The target is a Bacillaceae protein containing a C-terminal domain of the DNA mimic protein DMP19, and the sequence used here may represent just one domain.

Target sequence: MNINFEEFVFRNDDDLEIINDANWIITTRKHDLALMTEGEKTIIHILRLVGEVGNGGFEQYFYNTQGQFLPETLDALERINDSNVKSLFQKAVICFNSDKVETLKEEEWYKLDKQFYNYDMYLYKLMVKYIRDNIEQFV

The site is a mostly helical surface, and the binder is a nanobody with this starting sequence: QVQLQESGGGLVQAGGSLRLSCAASGNTLSKYNMGWYRQAPGKEREFVAGISKHLTLYADSVKGRFTISRDNAKNTVYLQMNSLKPEDTAVYYCAAHARLGPDIYWGQGTQVTVSS

A model of the two together, with the target as the first chain:
Amino acid sequence: MNINFEEFVFRNDDDLEIINDANWIITTRKHDLALMTEGEKTIIHILRLVGEVGNGGFEQYFYNTQGQFLPETLDALERINDSNVKSLFQKAVICFNSDKVETLKEEEWYKLDKQFYNYDMYLYKLMVKYIRDNIEQFV
Amino acid sequence: QVQLQESGGGLVQAGGSLRLSCAASGNTLSKYNMGWYRQAPGKEREFVAGISKHLTLYADSVKGRFTISRDNAKNTVYLQMNSLKPEDTAVYYCAAHARLGPDIYWGQGTQVTVSS
């Protein structure tokens, strides 16, 4: 597959559409995280967070991931220069690791979900900038 | 979870055509970027064709001969394969790529055999 990834991500389009294409190209080329570059992993971990939380909240995110890749996701948020979502994610992780009964965890996650939904477009913008600044990791 | 079932494989002579279908259940195809992959004996699974909202992609080896399409009303993706060659012999897999995130959902595959 001969795809000009740079032409795709530097096009004039909504950040969401650019990120959706980038994710698709990354996952079409490589199906194993172990084969991915640091940049590719950065995008994949953040998009897993955005996709799962957007579809079914932090409850769904933790159910489907089973608590995997938590440090990697925090590192990914730092790499894109996030200053807002990292603390929300840390609170959600603290809740996941707590001894609270499931209904209390779900109530806490629901409050964090509402805060998270304010940041979807913000995260897409930061990820597009990160890809463009680190294009050599995506070719 | 989306479930995928391929059909339309078979034995065909070189120069012939086949049309593969991939029927989805359990979710709508519009939520996914769709792909066809193939695996020949002793080789790794390789990308053949893909379709998203904005893009169609083809491996260089099939460009101009294969056409991917989708019919959202039938919840089905197709691969029209023309000018088939013996090297196109493989098990063909349908795949649904999550639009946001790394998940890929695979069909069970359909055999295509191209004789000379």

On the target, W24 lies amid the polar residues E17, N20, D21, N23, T27 and T28. The N-terminal M1, I3 and F8 meet the binder's CDR2 loop, while I44 and R48 meet CDR3. All structures and outcomes here are computed predictions, untested by experiment.

The first design carries K53R in CDR2, where the binder's lysine only grazes target E17. Relative to the starting parent, predicted affinity is neither raised nor lowered. The arginine forms a salt bridge with E17, but the gain may be offset by the cost of drawing both charges away from water. The parent stays.

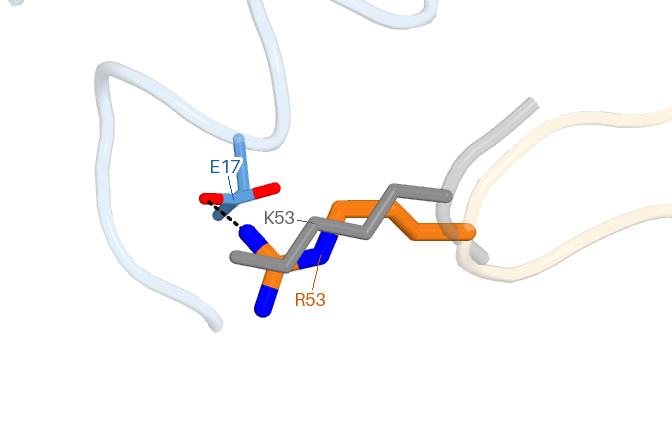
K53R beside target E17, with the old side chain in gray, the new one in orange and the target in blue. The close-ups each come from a single predicted structure, whose polar contacts are dashed; the text goes by what most predictions agree on, which may be fewer bonds.

Next door in CDR2, H54T replaces a histidine that rests against target E17 and hydrogen-bonds to it. In this model, the mutation appears to leave the binder better at binding the target. The threonine hydrogen-bonds to target R11 and D21, and binder K53 now lies against E17 in a salt bridge. A small hydroxyl side chain probably suits this charged patch while leaving E17 open to the lysine. This design becomes the parent.

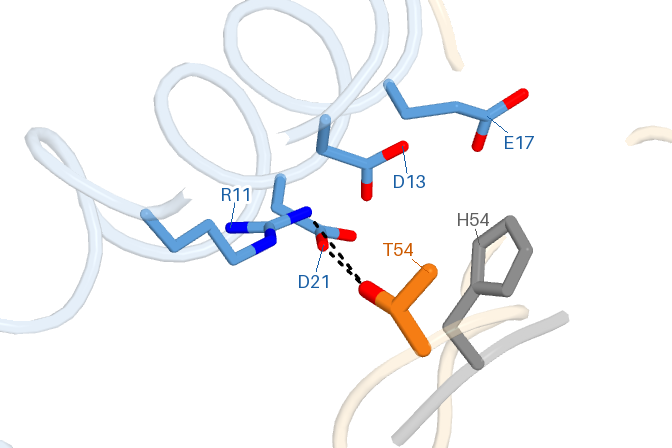
H54T among target R11, D13, E17 and D21.

G101T and I104S come together in CDR3. The glycine's backbone hydrogen-bonds to target N23, and the isoleucine leans on target T27 and H31. With this pair, binding is expected to decrease relative to the parent. T101 keeps the backbone bond and reaches target G51, but S104 has no steady partner. Binder H97 loses its hold on target T27 and T28, and binder L55 leaves W24. New polar links, from binder Y37 to T28 and binder D103 to R48, apparently fail to repay the lost packing. Neither mutation can be blamed alone, and both are dropped.

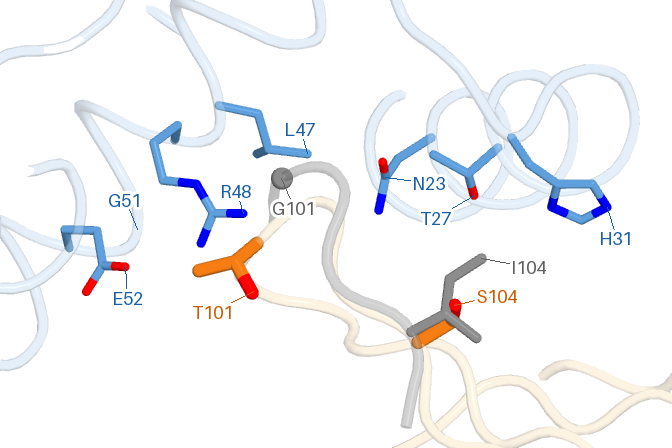
G101T and I104S with target N23, T27, H31 and G51.

Another design pairs G50V in CDR2 with G101Y in CDR3. Binder G50 just brushes target W24, while G101 makes its backbone bond to N23. One would expect this variant to bind more weakly than the parent. The valine meets W24, and the tyrosine keeps the N23 bond while adding contacts with target G51, E52 and Q60. However, binder S52 loses target D21 and W24, and K53 no longer rests against E17. The added bulk may displace CDR2, although the two mutations cannot be separated. The parent is kept.

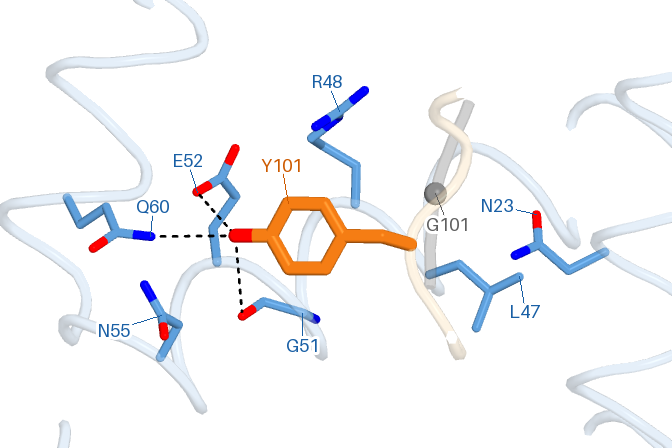
G101Y near target N23, G51, E52 and Q60.

N33Y in CDR1 comes with L55F in CDR2. The asparagine sits against target W24, and the leucine against F8, D21 and W24. Introduced together, these mutations give a predicted affinity that is severely compromised. Y33 contacts target N20, D21 and W24 and hydrogen-bonds to D21, while F55 keeps the leucine's partners. Binder S52 loses its own bond to D21, and K53 loses E17. Two larger rings plausibly crowd the existing polar network, and neither is carried forward.

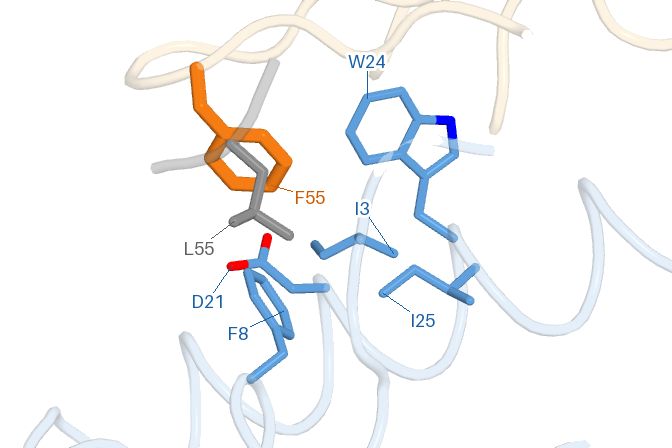
L55F among target I3, F8, D21, W24 and I25.

P102F changes a CDR3 proline that lies against target I44 and R48. Modelled binding goes up. The phenylalanine keeps both partners and adds T27 and L47, while binder L100 settles against target L16 and I19 and makes a backbone hydrogen bond to N20. A few contacts lapse, including the bond from binder H97 to T27. The ring likely fills a largely nonpolar patch that proline only partly covers, and removing proline's backbone constraint may help the loop seat. The parent now carries H54T and P102F.

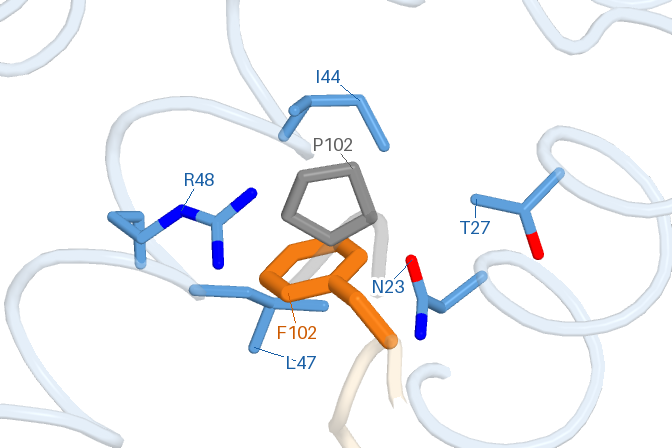
P102F with target N23, T27, I44, L47 and R48.

Consider G50R with Y58F, both in CDR2. The glycine is in marginal contact with target W24, and the tyrosine shares a backbone-to-backbone hydrogen bond with target N2. Relative to the parent, predicted affinity is sharply lowered. The binder cannot be placed with confidence, so there are no new contacts to interpret. A long, charged arginine beside W24 seems a likelier problem than a missing hydroxyl, but this design does not isolate it. Both mutations are discarded.

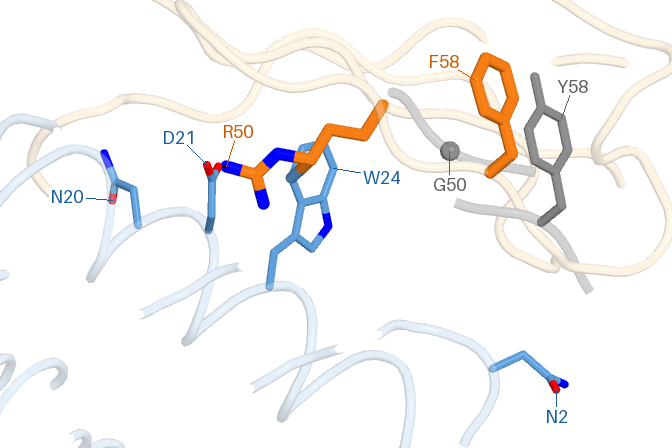
G50R and Y58F with target N2, N20, D21 and W24.

K53R returns on the current parent, whose lysine already forms a salt bridge with target E17. In this model, the binder appears no better or worse for it. Arginine keeps the bridge and adds some packing against E17, suggesting that either positive side chain does the same job. The lysine stays.

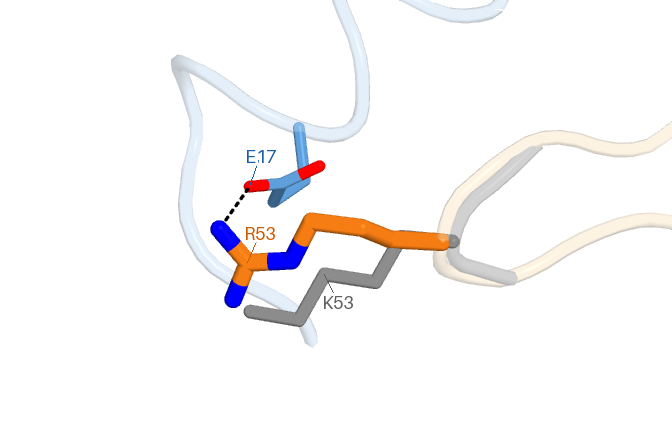
K53R next to target E17.

S52T in CDR2 is combined with H97Y in CDR3. Both original residues touch target W24, and the serine also hydrogen-bonds to D21. Once these mutations are made, binding is expected to fall far below the parent's. T52 keeps the serine's contacts and Y97 still meets W24, but binder L100 loses its backbone bond to N20 and F102 loses L47. Extra bulk around W24 may unseat CDR3, though these modest changes do not fully explain so large a drop. The parent is unchanged.

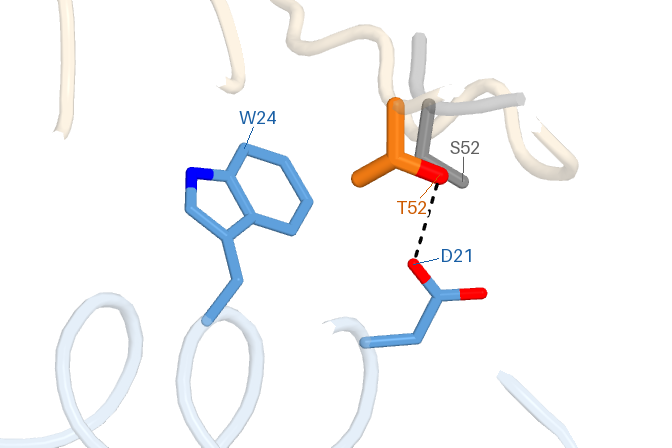
S52T beside target D21 and W24.

G50P and L55F both fall in CDR2, where the glycine skims target W24 and the leucine now contacts I3, F8 and D21. One would expect this variant to bind far more weakly than the parent. No reliable bound arrangement emerges. Proline may distort the strand at position 50, but L55F also appears in an earlier design that fares badly, so either could contribute. Neither is kept.

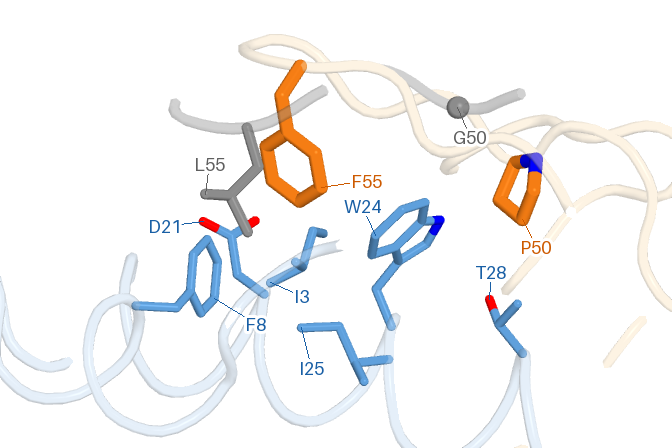
L55F and G50P with target I3, F8, D21, W24 and T28.

L29I in CDR1 accompanies H97Q in CDR3. The leucine has no lasting contact with the target, and the histidine rests on target W24. Introduced into the binder, the pair gives a predicted affinity that is improved. Q97 trades the W24 contact for a hydrogen bond to target T27, while I29 likewise finds no steady partner. The flexible amide may suit this spot better than a ring, although an indirect effect of L29I cannot be excluded. Both join H54T and P102F in the new parent.

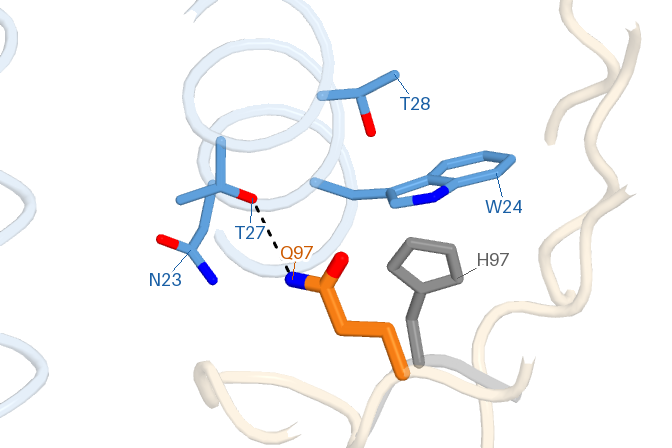
H97Q among target N23, W24, T27 and T28.

The next design has T54N in CDR2 and R99Y in CDR3. The threonine hydrogen-bonds to target R11 and D21 and touches E17; the arginine forms a salt bridge with E17 and lies along N20. Computed binding goes down. N54 makes only glancing contacts, and Y99 touches L16 and N20 but offers E17 a neutral hydrogen bond. Losing the threonine's bonds, the charge pair or both probably accounts for the decline. The parent stands.

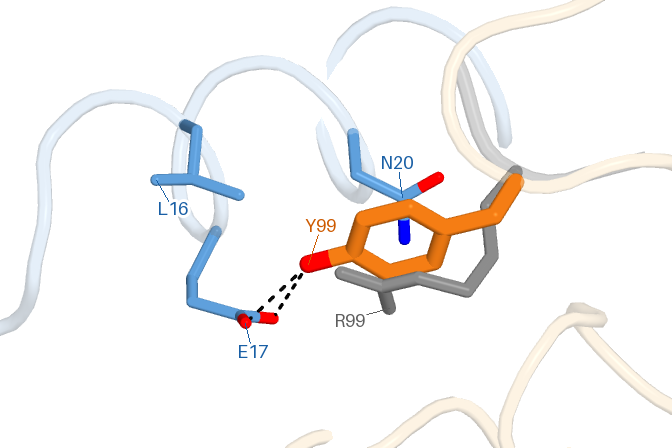
R99Y near target L16, E17 and N20.

Consider L100V alone. This CDR3 leucine nestles among target L16, I19, N20 and Y124, with its backbone bonded to N20. Relative to the parent, predicted affinity is greatly lowered. The valine instead touches target G51, on another part of the surface. Binder N33 and R99 lose contacts with N20, and G101 loses its bond to N23. Leucine's reach appears to anchor the loop, and the shorter, beta-branched valine seems unable to hold the same pose. Leucine is retained.

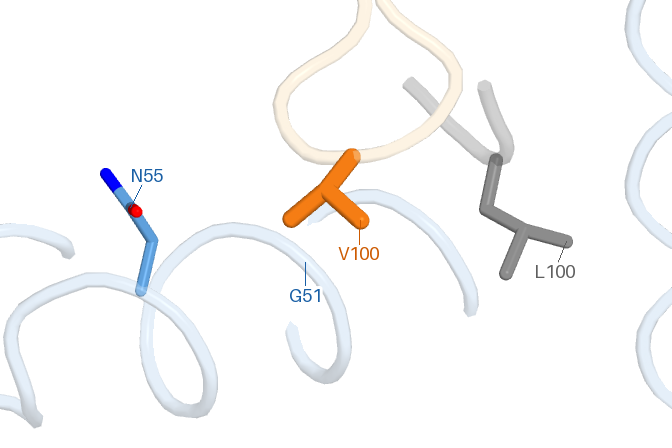
L100V, with the old binder laid onto the new pose, near target G51 and N55.

K53R is tried on this parent too, with the lysine again paired with target E17. Binding is expected to stay level. The arginine preserves the salt bridge and binder L55 picks up target W24, with no evident benefit. The two positive residues again look interchangeable, and the mutation is not adopted.

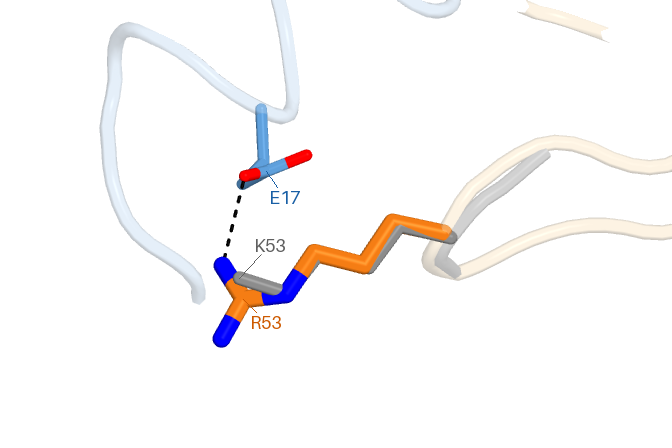
K53R alongside target E17.

L55I shifts the branch point of the CDR2 leucine that contacts target I3, F8 and D21. One would expect this variant to bind about as tightly as the parent. Isoleucine keeps F8 and D21 and exchanges I3 for W24, while binder Y58 and K63 lose target N2. The patch seems to accept either aliphatic shape, with gains and losses roughly balancing. The parent remains.

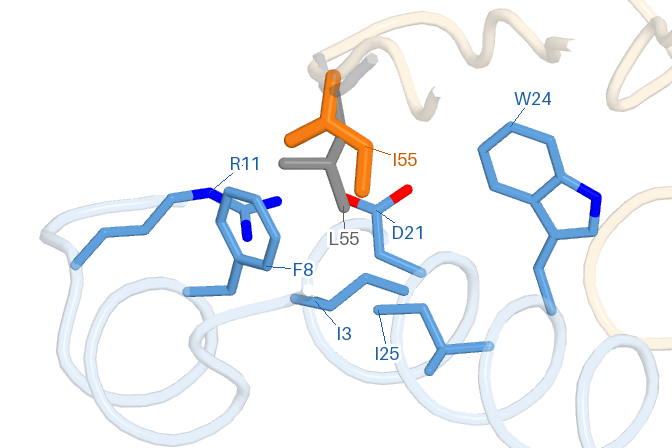
L55I among target I3, F8, D21 and W24.

The best design overall carries L29I, H54T, H97Q and P102F, and is predicted to bind far better than the start, with a confidently modelled interface.

Final sequence: QVQLQESGGGLVQAGGSLRLSCAASGNTISKYNMGWYRQAPGKEREFVAGISKTLTLYADSVKGRFTISRDNAKNTVYLQMNSLKPEDTAVYYCAAQARLGFDIYWGQGTQVTVSS

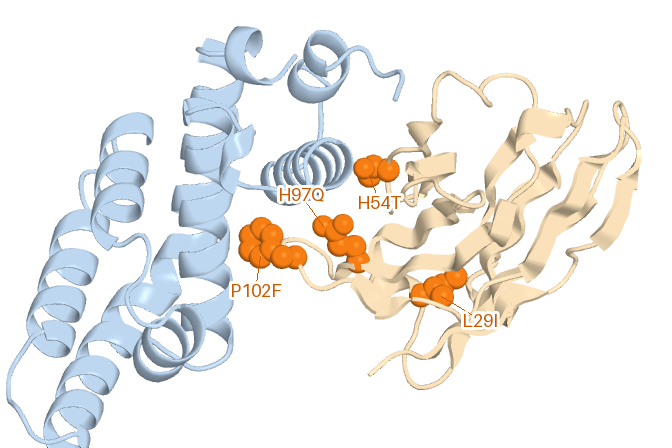
The whole final complex, with the target in pale blue, the binder in pale orange and the side chains that differ from the start as orange spheres.

The predictions favor a binder with two hydrophobic anchors in CDR3: leucine at 100, reaching target L16, I19 and Y124, and phenylalanine at 102, covering T27, I44, L47 and R48. Between them, G101 bonds through its backbone to target N23. Glutamine at 97 supplies a hydrogen bond to T27, though its benefit is seen only alongside L29I.

In CDR2, they favor small hydroxyl residues, with S52 bonding to target D21 and T54 to R11 and D21. Leucine or isoleucine serves at 55 against target F8. Positive side chains at binder 53 and 99 pair with target E17, and lysine and arginine do equally well at 53.

The predictions disfavor shortening L100, and they disfavor the combinations that replace binder G50 or G101 or put larger side chains at 33, 52, 55 and 97 around target W24. Those combinations leave individual blame uncertain, but they suggest that new contacts are worth little when they disturb the hydrogen bonds and packing already in place.